The target is a bacterial DUF1330 domain-containing protein.

Target sequence: MTTTKIYAIACASLTLASACLAQPDTASSKGSNAPYNEGPVWTLTMVKTKTGLGDDYLKQITGTVKPVYDEEKKQKVILDYKILNGEASGPQDFNILILVEYPNWAAFDNLRDKMDPIVEKIMGTEDQRRATAVKRLDIREILGTKTMREITLK

Starting binder, the first reference: MKELTKSEVKKLAEFLDAVDSLKDEDLKAFVLSAYQSNVSHSSSLKSALSRIQNDVMIFFMDSDNEEEFDESLEMLDFLDELLEEIEEEEEEEE

Predicted complex (target, then binder):
Amino acid sequence: MTTTKIYAIACASLTLASACLAQPDTASSKGSNAPYNEGPVWTLTMVKTKTGLGDDYLKQITGTVKPVYDEEKKQKVILDYKILNGEASGPQDFNILILVEYPNWAAFDNLRDKMDPIVEKIMGTEDQRRATAVKRLDIREILGTKTMREITLK
Amino acid sequence: MKELTKSEVKKLAEFLDAVDSLKDEDLKAFVLSAYQSNVSHSSSLKSALSRIQNDVMIFFMDSDNEEEFDESLEMLDFLDELLEEIEEEEEEEE
């Protein structure tokens, strides 16, 4: 079992190395030839709520996600955030999209050090937050995240 | 991204093994998605792990139950340890 997992990890590592070599991030200094100018960096969090529980989830994050991101925006940790409410295109698709705007890639360096005090101030200590999490129902699945850079075509 | 050193390959293996050990299937799938997304936009393993840690912080802030809360916190602390080890190894090369 452990040996099989190591082989799967090694295959993923080879794919990672290949993807990293093809990655344009390290070549961003060549932007003068690109057909676009680069802007802020966005994280996209794709949320699928259980059938009929979309509003319940939105009520839940009004006391959590919203005040935390409001404070992060006030402290300029992020530039902005958006919550998009819609309908899934199919049974395995998200219906809520949370967008967070950062000024650049460096904004992610040591981000936990900036965010932890804000989360504690708004949502309480880890013990208080654990007690809150115990009371919540499983009403959503976070399908994944993406990090994407905004561009403007020339 | 730069070609990974032997130490970095080991740390990546440790990270992926930790992900496989997660009991919460939603968190496990989420962290794997964060890994795949961030490998494409990172110049180094250190940068990739830092961005994955930020994504886990989002999951942690929006935890739906005690297992998600506890395991996401454990993952955040584990990532801190890996990042500190990478930083220490970079300092030793001076």

All structures and outcomes here are predicted by a model, and none has been checked by experiment.

## Variant 1

Problem: What does mutating the binder's D to V at position 64, in a loop, do?

Solution: Predicted affinity rises, and this variant becomes the reference. D64 forms salt bridges with target R136 and R140 and a hydrogen bond to the I139 backbone, but sits near negatively charged D138. Valine packs against D138 and R140, suggesting that relief from repulsion outweighs the lost bonds.

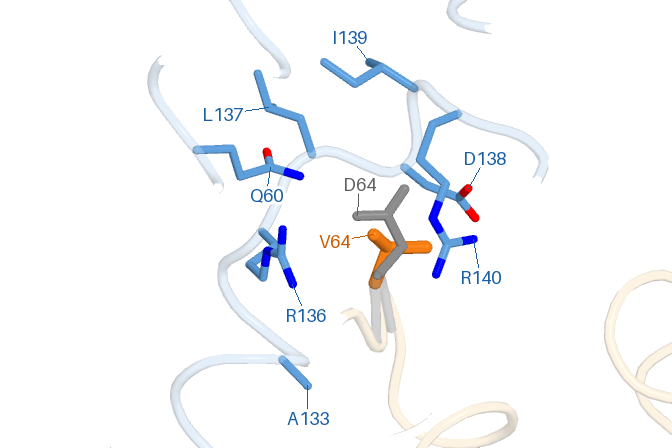
D (gray) to V (orange) at position 64, with target R136, D138 and R140 in blue. Dashes in these pictures mark polar contacts in a single prediction; the text follows the consensus of the predictions, so the two can differ.

## Variant 2

Problem: How does R to V at position 51, in helix 3, fare?

Solution: It is predicted to boost binding and is kept. Arginine rests against target W105, while valine also meets F108 and T147. A compact hydrophobic side chain probably suits this aromatic patch.

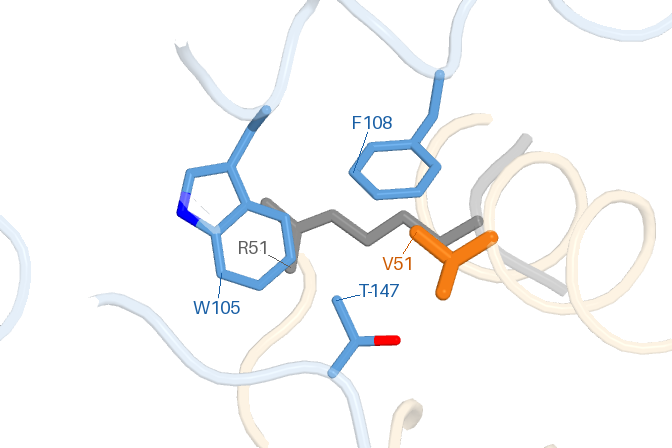
R to V at position 51, beside target W105, F108 and T147.

## Variant 3

Problem: What follows from S to T at position 50 (helix 3) with L to F at position 73 (helix 4)?

Solution: The modelled interface deteriorates, so the reference stands. The larger side chains keep their respective target partners, F108 and E126, but binder Q53 loses its packing against target R112, as does binder M61 against target M123. Added bulk may disturb the fit, though neither mutation can be singled out.

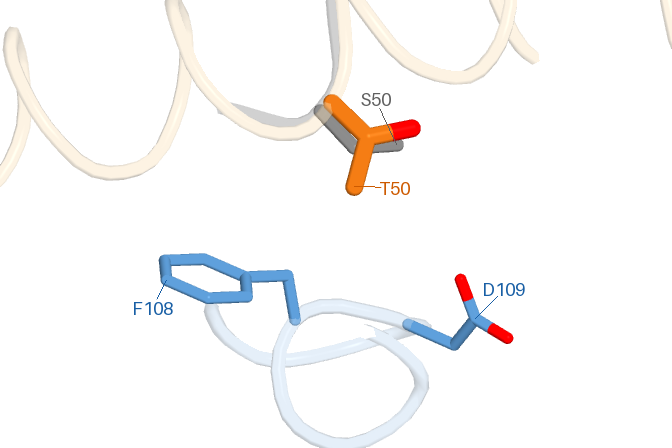
S to T at position 50, near target F108 and D109.

## Variant 4

Problem: What happens with D to Q at position 77, in helix 4?

Solution: Predicted affinity holds about level, and D77 stays. Its salt bridge with target R112 fades to a glancing contact, while binder S33 and S37 gain hydrogen bonds to the target backbone, possibly compensating.

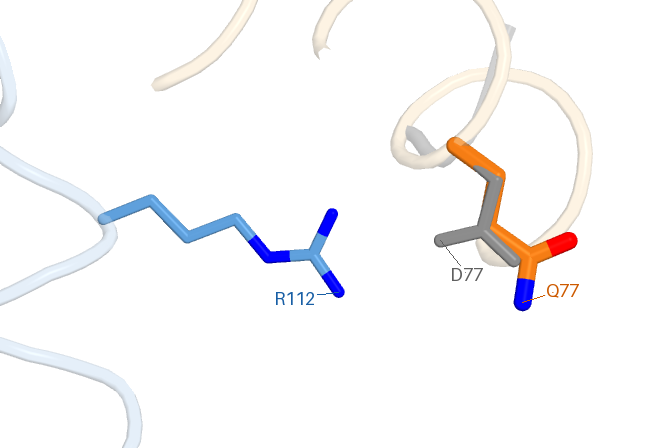
D to Q at position 77, beside target R112.

## Variant 5

Problem: What comes of Y to M at position 35 (helix 2) plus F to I at position 69 (helix 4)?

Solution: Predicted binding hardly changes, and neither is kept. Position 35 only grazes the target either way. F69 lies across target E126, R129, R130 and A133, whereas isoleucine retains only R129, so that broad coverage appears dispensable.

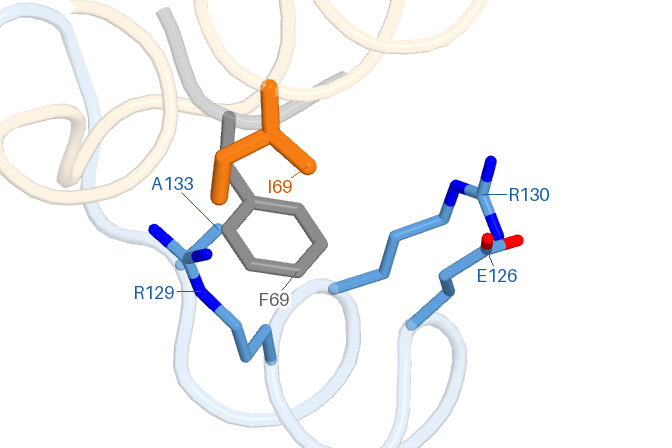
F to I at position 69, facing target E126, R129, R130 and A133.

## Variant 6

Problem: How do D to E at position 26 (helix 2) and M to L at position 61 (helix 3) affect the design?

Solution: The modelled interface improves, and both carry forward. D26 sits near the like charge of target E141; the longer glutamate forms a salt bridge with R140 and a hydrogen bond to the I142 backbone. Leucine stays against target V65, V68 and M123, exchanging Y69 for T64. Better charge pairing is a plausible cause, but the mutations are not tested separately.

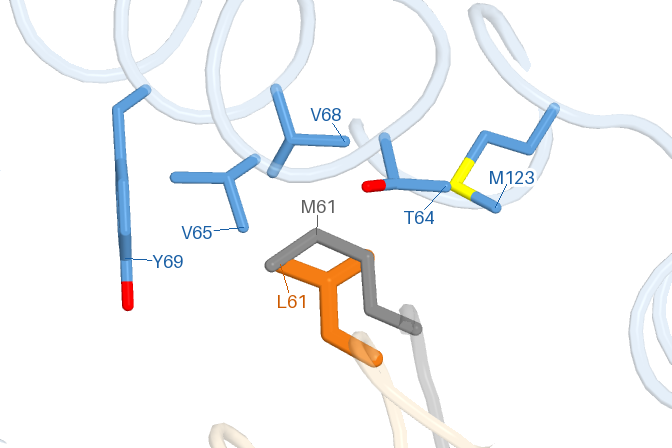
M to L at position 61, among target T64, V65, V68, Y69 and M123.

## Variant 7

Problem: What about F to N at position 60 (helix 3) with S to A at position 63 (loop)?

Solution: The pair is predicted to boost binding and joins the reference. F60 merely brushes target R129, whereas asparagine hydrogen-bonds to it, probably a better match for arginine. Position 63 keeps its backbone hydrogen bond to target R136, and binder L61 gains one too. Either mutation may contribute.

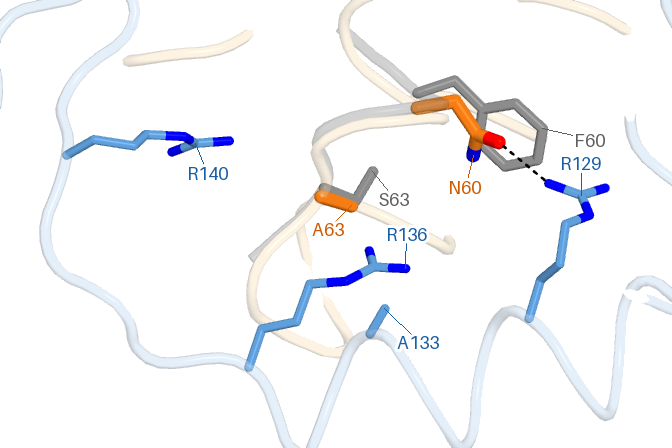
F to N at position 60 and S to A at position 63, near target R129 and R136.

## Variant 8

Problem: What results from S to L at position 33 (helix 2) and L to W at position 76 (helix 4)?

Solution: Predicted affinity falls, and both are dropped. Leucine lacks the hydroxyl that bonds S33 to the backbone of target T145. Tryptophan still contacts target R112, but the backbone hydrogen bond there disappears and the binder shifts position. Either larger side chain could be responsible.

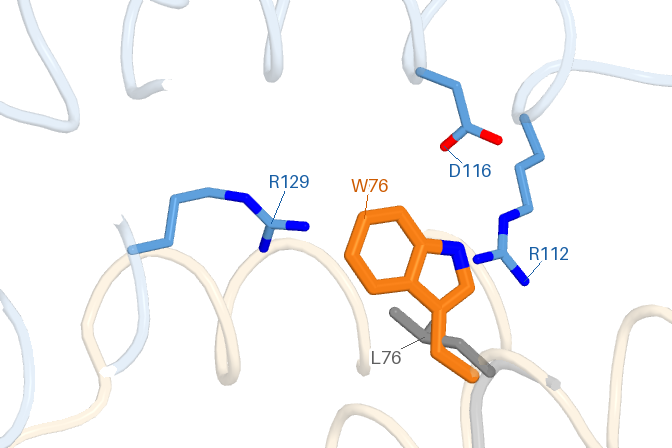
L to W at position 76, near target R112, D116 and R129.

## Variant 9

Problem: How does the design respond to N to E at position 38 (helix 2) and D to Y at position 55 (helix 3)?

Solution: Together they are predicted to diminish binding, so neither stays. Position 38 remains at the fringe of target T147. Tyrosine trades a hydrogen bond to target T145 for bonds to T147, while binder S33 and S37 lose their hold on that strand's backbone. The ring may crowd its neighbours, though its effect is not isolated.

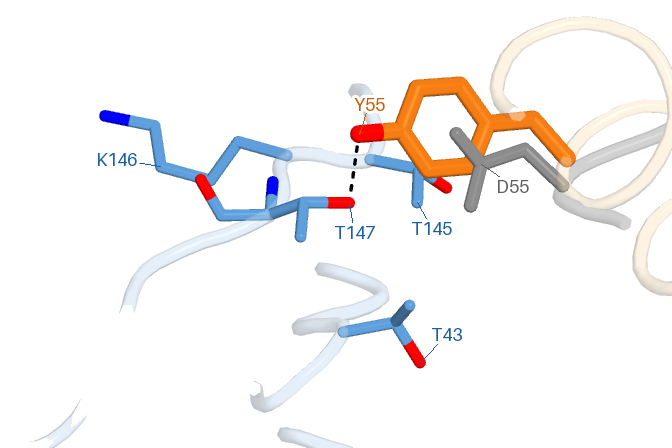
D to Y at position 55, beside target T145, K146 and T147.

## Variant 10

Problem: What do V to T at position 39 (helix 2) and L to V at position 45 (helix 3) do?

Solution: The modelled interface is about as good as before, and the reference stands. Position 39 gives up packing against target C20, and both new residues only skim target L21, suggesting a peripheral role.

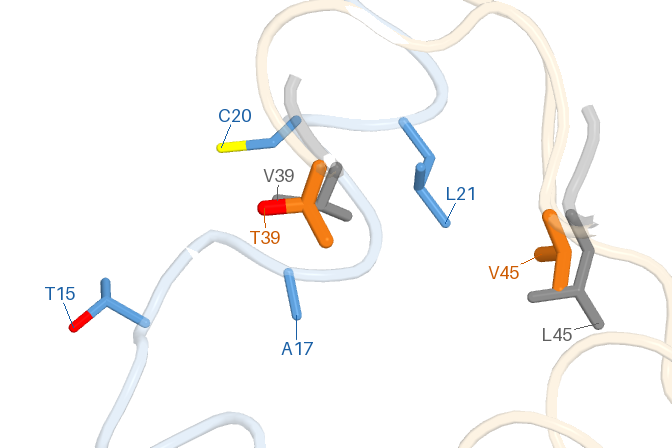
V to T at position 39 and L to V at position 45, near target C20 and L21.

## Variant 11

Problem: In helix 1, what follows from L to K at position 16 and D to I at position 17?

Solution: Predicted affinity stays much the same, and neither is adopted. L16 has only faint contact with target A10 and L14; D17 and both replacements have no lasting partner, which probably explains the indifference.

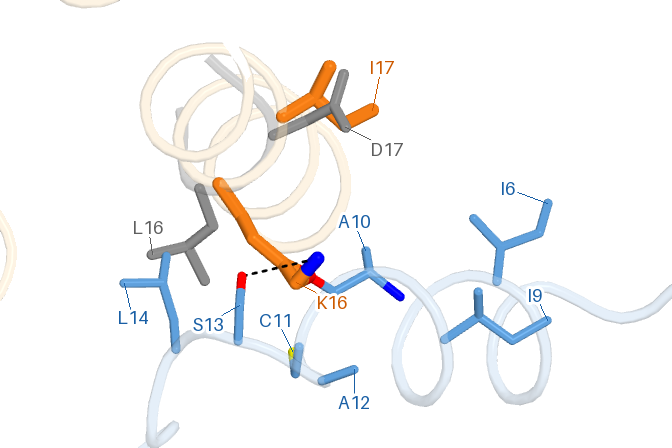
L to K at position 16 and D to I at position 17, with target A10 and L14.

## Variant 12

Problem: What is the effect of H to Q at position 41 (helix 2) with I to F at position 58 (helix 3)?

Solution: Predicted affinity rises, giving a new reference. Glutamine keeps the packing against target W105 and adds a hydrogen bond to the T147 backbone. Where I58 scarcely reaches the target, phenylalanine settles against its T45, V65, I98 and I142, apparently filling a largely hydrophobic pocket. Either gain could matter.

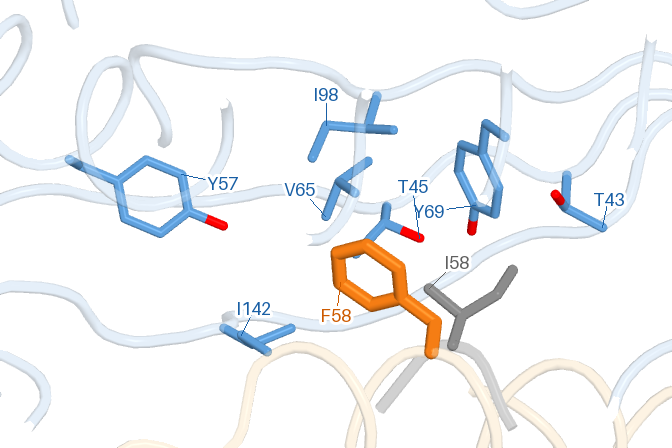
I to F at position 58, among target T45, V65, I98 and I142.

## Variant 13

Problem: In helix 4, how do F to W at position 69 and D to E at position 80 fare?

Solution: Little changes in predicted binding, so the reference remains. Tryptophan adds contact with target E126, but position 80 exchanges a salt bridge with target R112 for a place near like-charged D113. These effects may cancel.

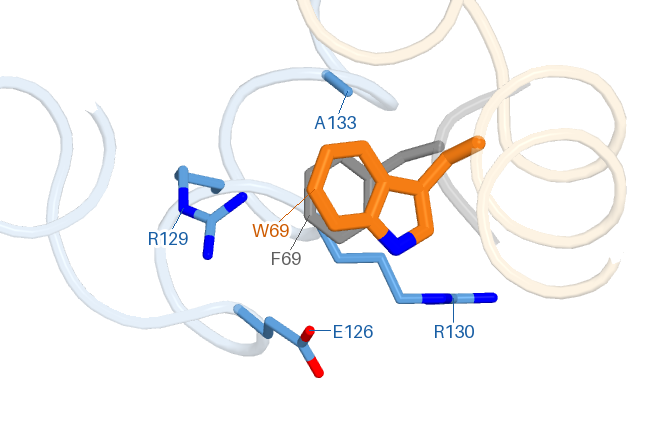
F to W at position 69, facing target E126, R129, R130 and A133.

## Variant 14

Problem: What happens with N to T at position 54 (helix 3) and L to E at position 76 (helix 4)?

Solution: The modelled interface fares about equally well, and neither carries forward. Threonine keeps the packing against target F108 and L111 but loses the hydrogen bond to Y102. Glutamate gains a salt bridge with target R112, perhaps offset by repulsion from nearby D116.

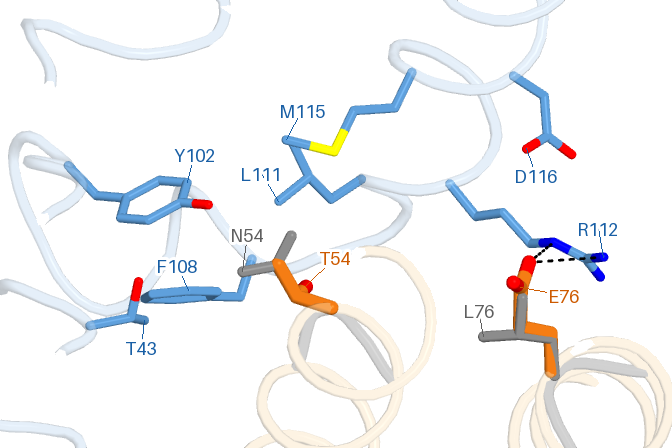
N to T at position 54 and L to E at position 76, near target Y102, F108, R112 and D116.

## Variant 15

Problem: What comes of V to A at position 9 (helix 1) with S to Q at position 50 (helix 3)?

Solution: Predicted affinity is essentially unchanged, and the reference holds. Position 9 has no stable target contact either way. Glutamine extends the packing from target F108 to D109, without evident benefit.

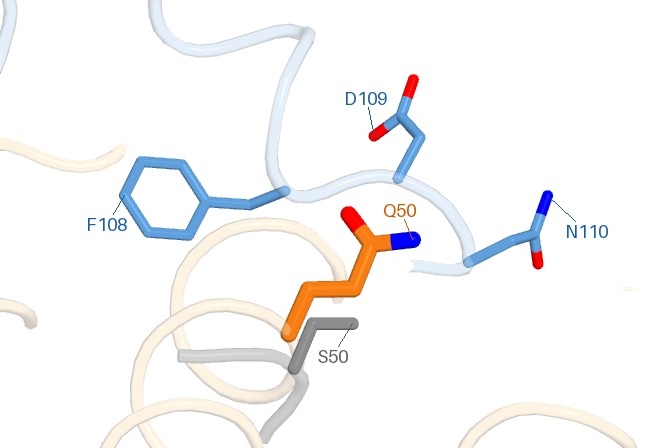
S to Q at position 50, beside target F108 and D109.

## Variant 16

Problem: What if V to A at position 9 instead accompanies S to N at position 50?

Solution: Again predicted binding stays about level, and neither is kept. A9 remains out of contact, while asparagine packs against target F108 and D109 and hydrogen-bonds to the latter. Extra contact at this edge seems to add little.

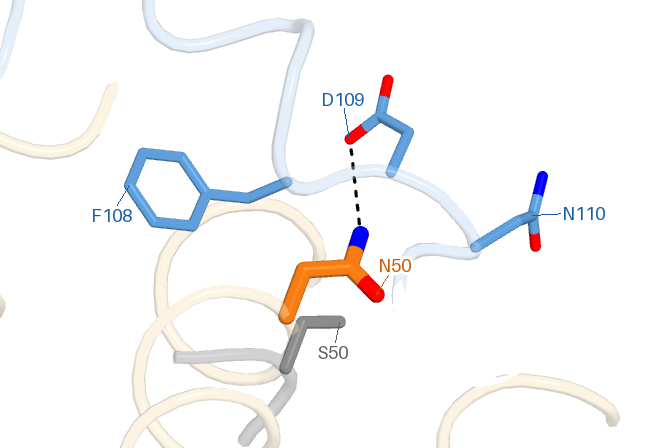
S to N at position 50, beside target F108 and D109.

## What the predictions favor

Variant 12 is the best design overall, with predicted binding far better than the start's. It also carries the mutations of variants 1, 2, 6 and 7.

Final binder: MKELTKSEVKKLAEFLDAVDSLKDEELKAFVLSAYQSNVSQSSSLKSALSVIQNDVMFFNLDAVNEEEFDESLEMLDFLDELLEEIEEEEEEEE

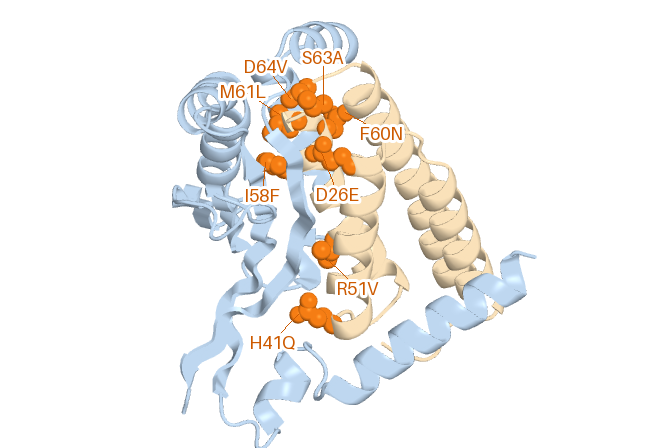
The final complex, with the target pale blue, the binder pale orange and side chains that differ from the start as orange spheres.

The predictions favor hydrophobic side chains along binder helix 3: compact V51 against target W105 and F108, aromatic F58 against target I98 and I142, and L61 against target V65 and V68. Around these, they favor polar groups, with binder S33, S37 and Q41 bonding to the backbone at target T145 and T147, binder D55 to target T145, and binder N60 to target R129. Acidic binder E26 and D62 pair with target R140, while neutral V64 suits the spot beside target D138. Among the retained mutations, only V51 and V64 are supported individually.

The predictions argue against acids facing target acids without a compensating partner. On the evidence of paired mutations, they also discourage added bulk that costs existing contacts, as around binder positions 33, 55, 73 and 76.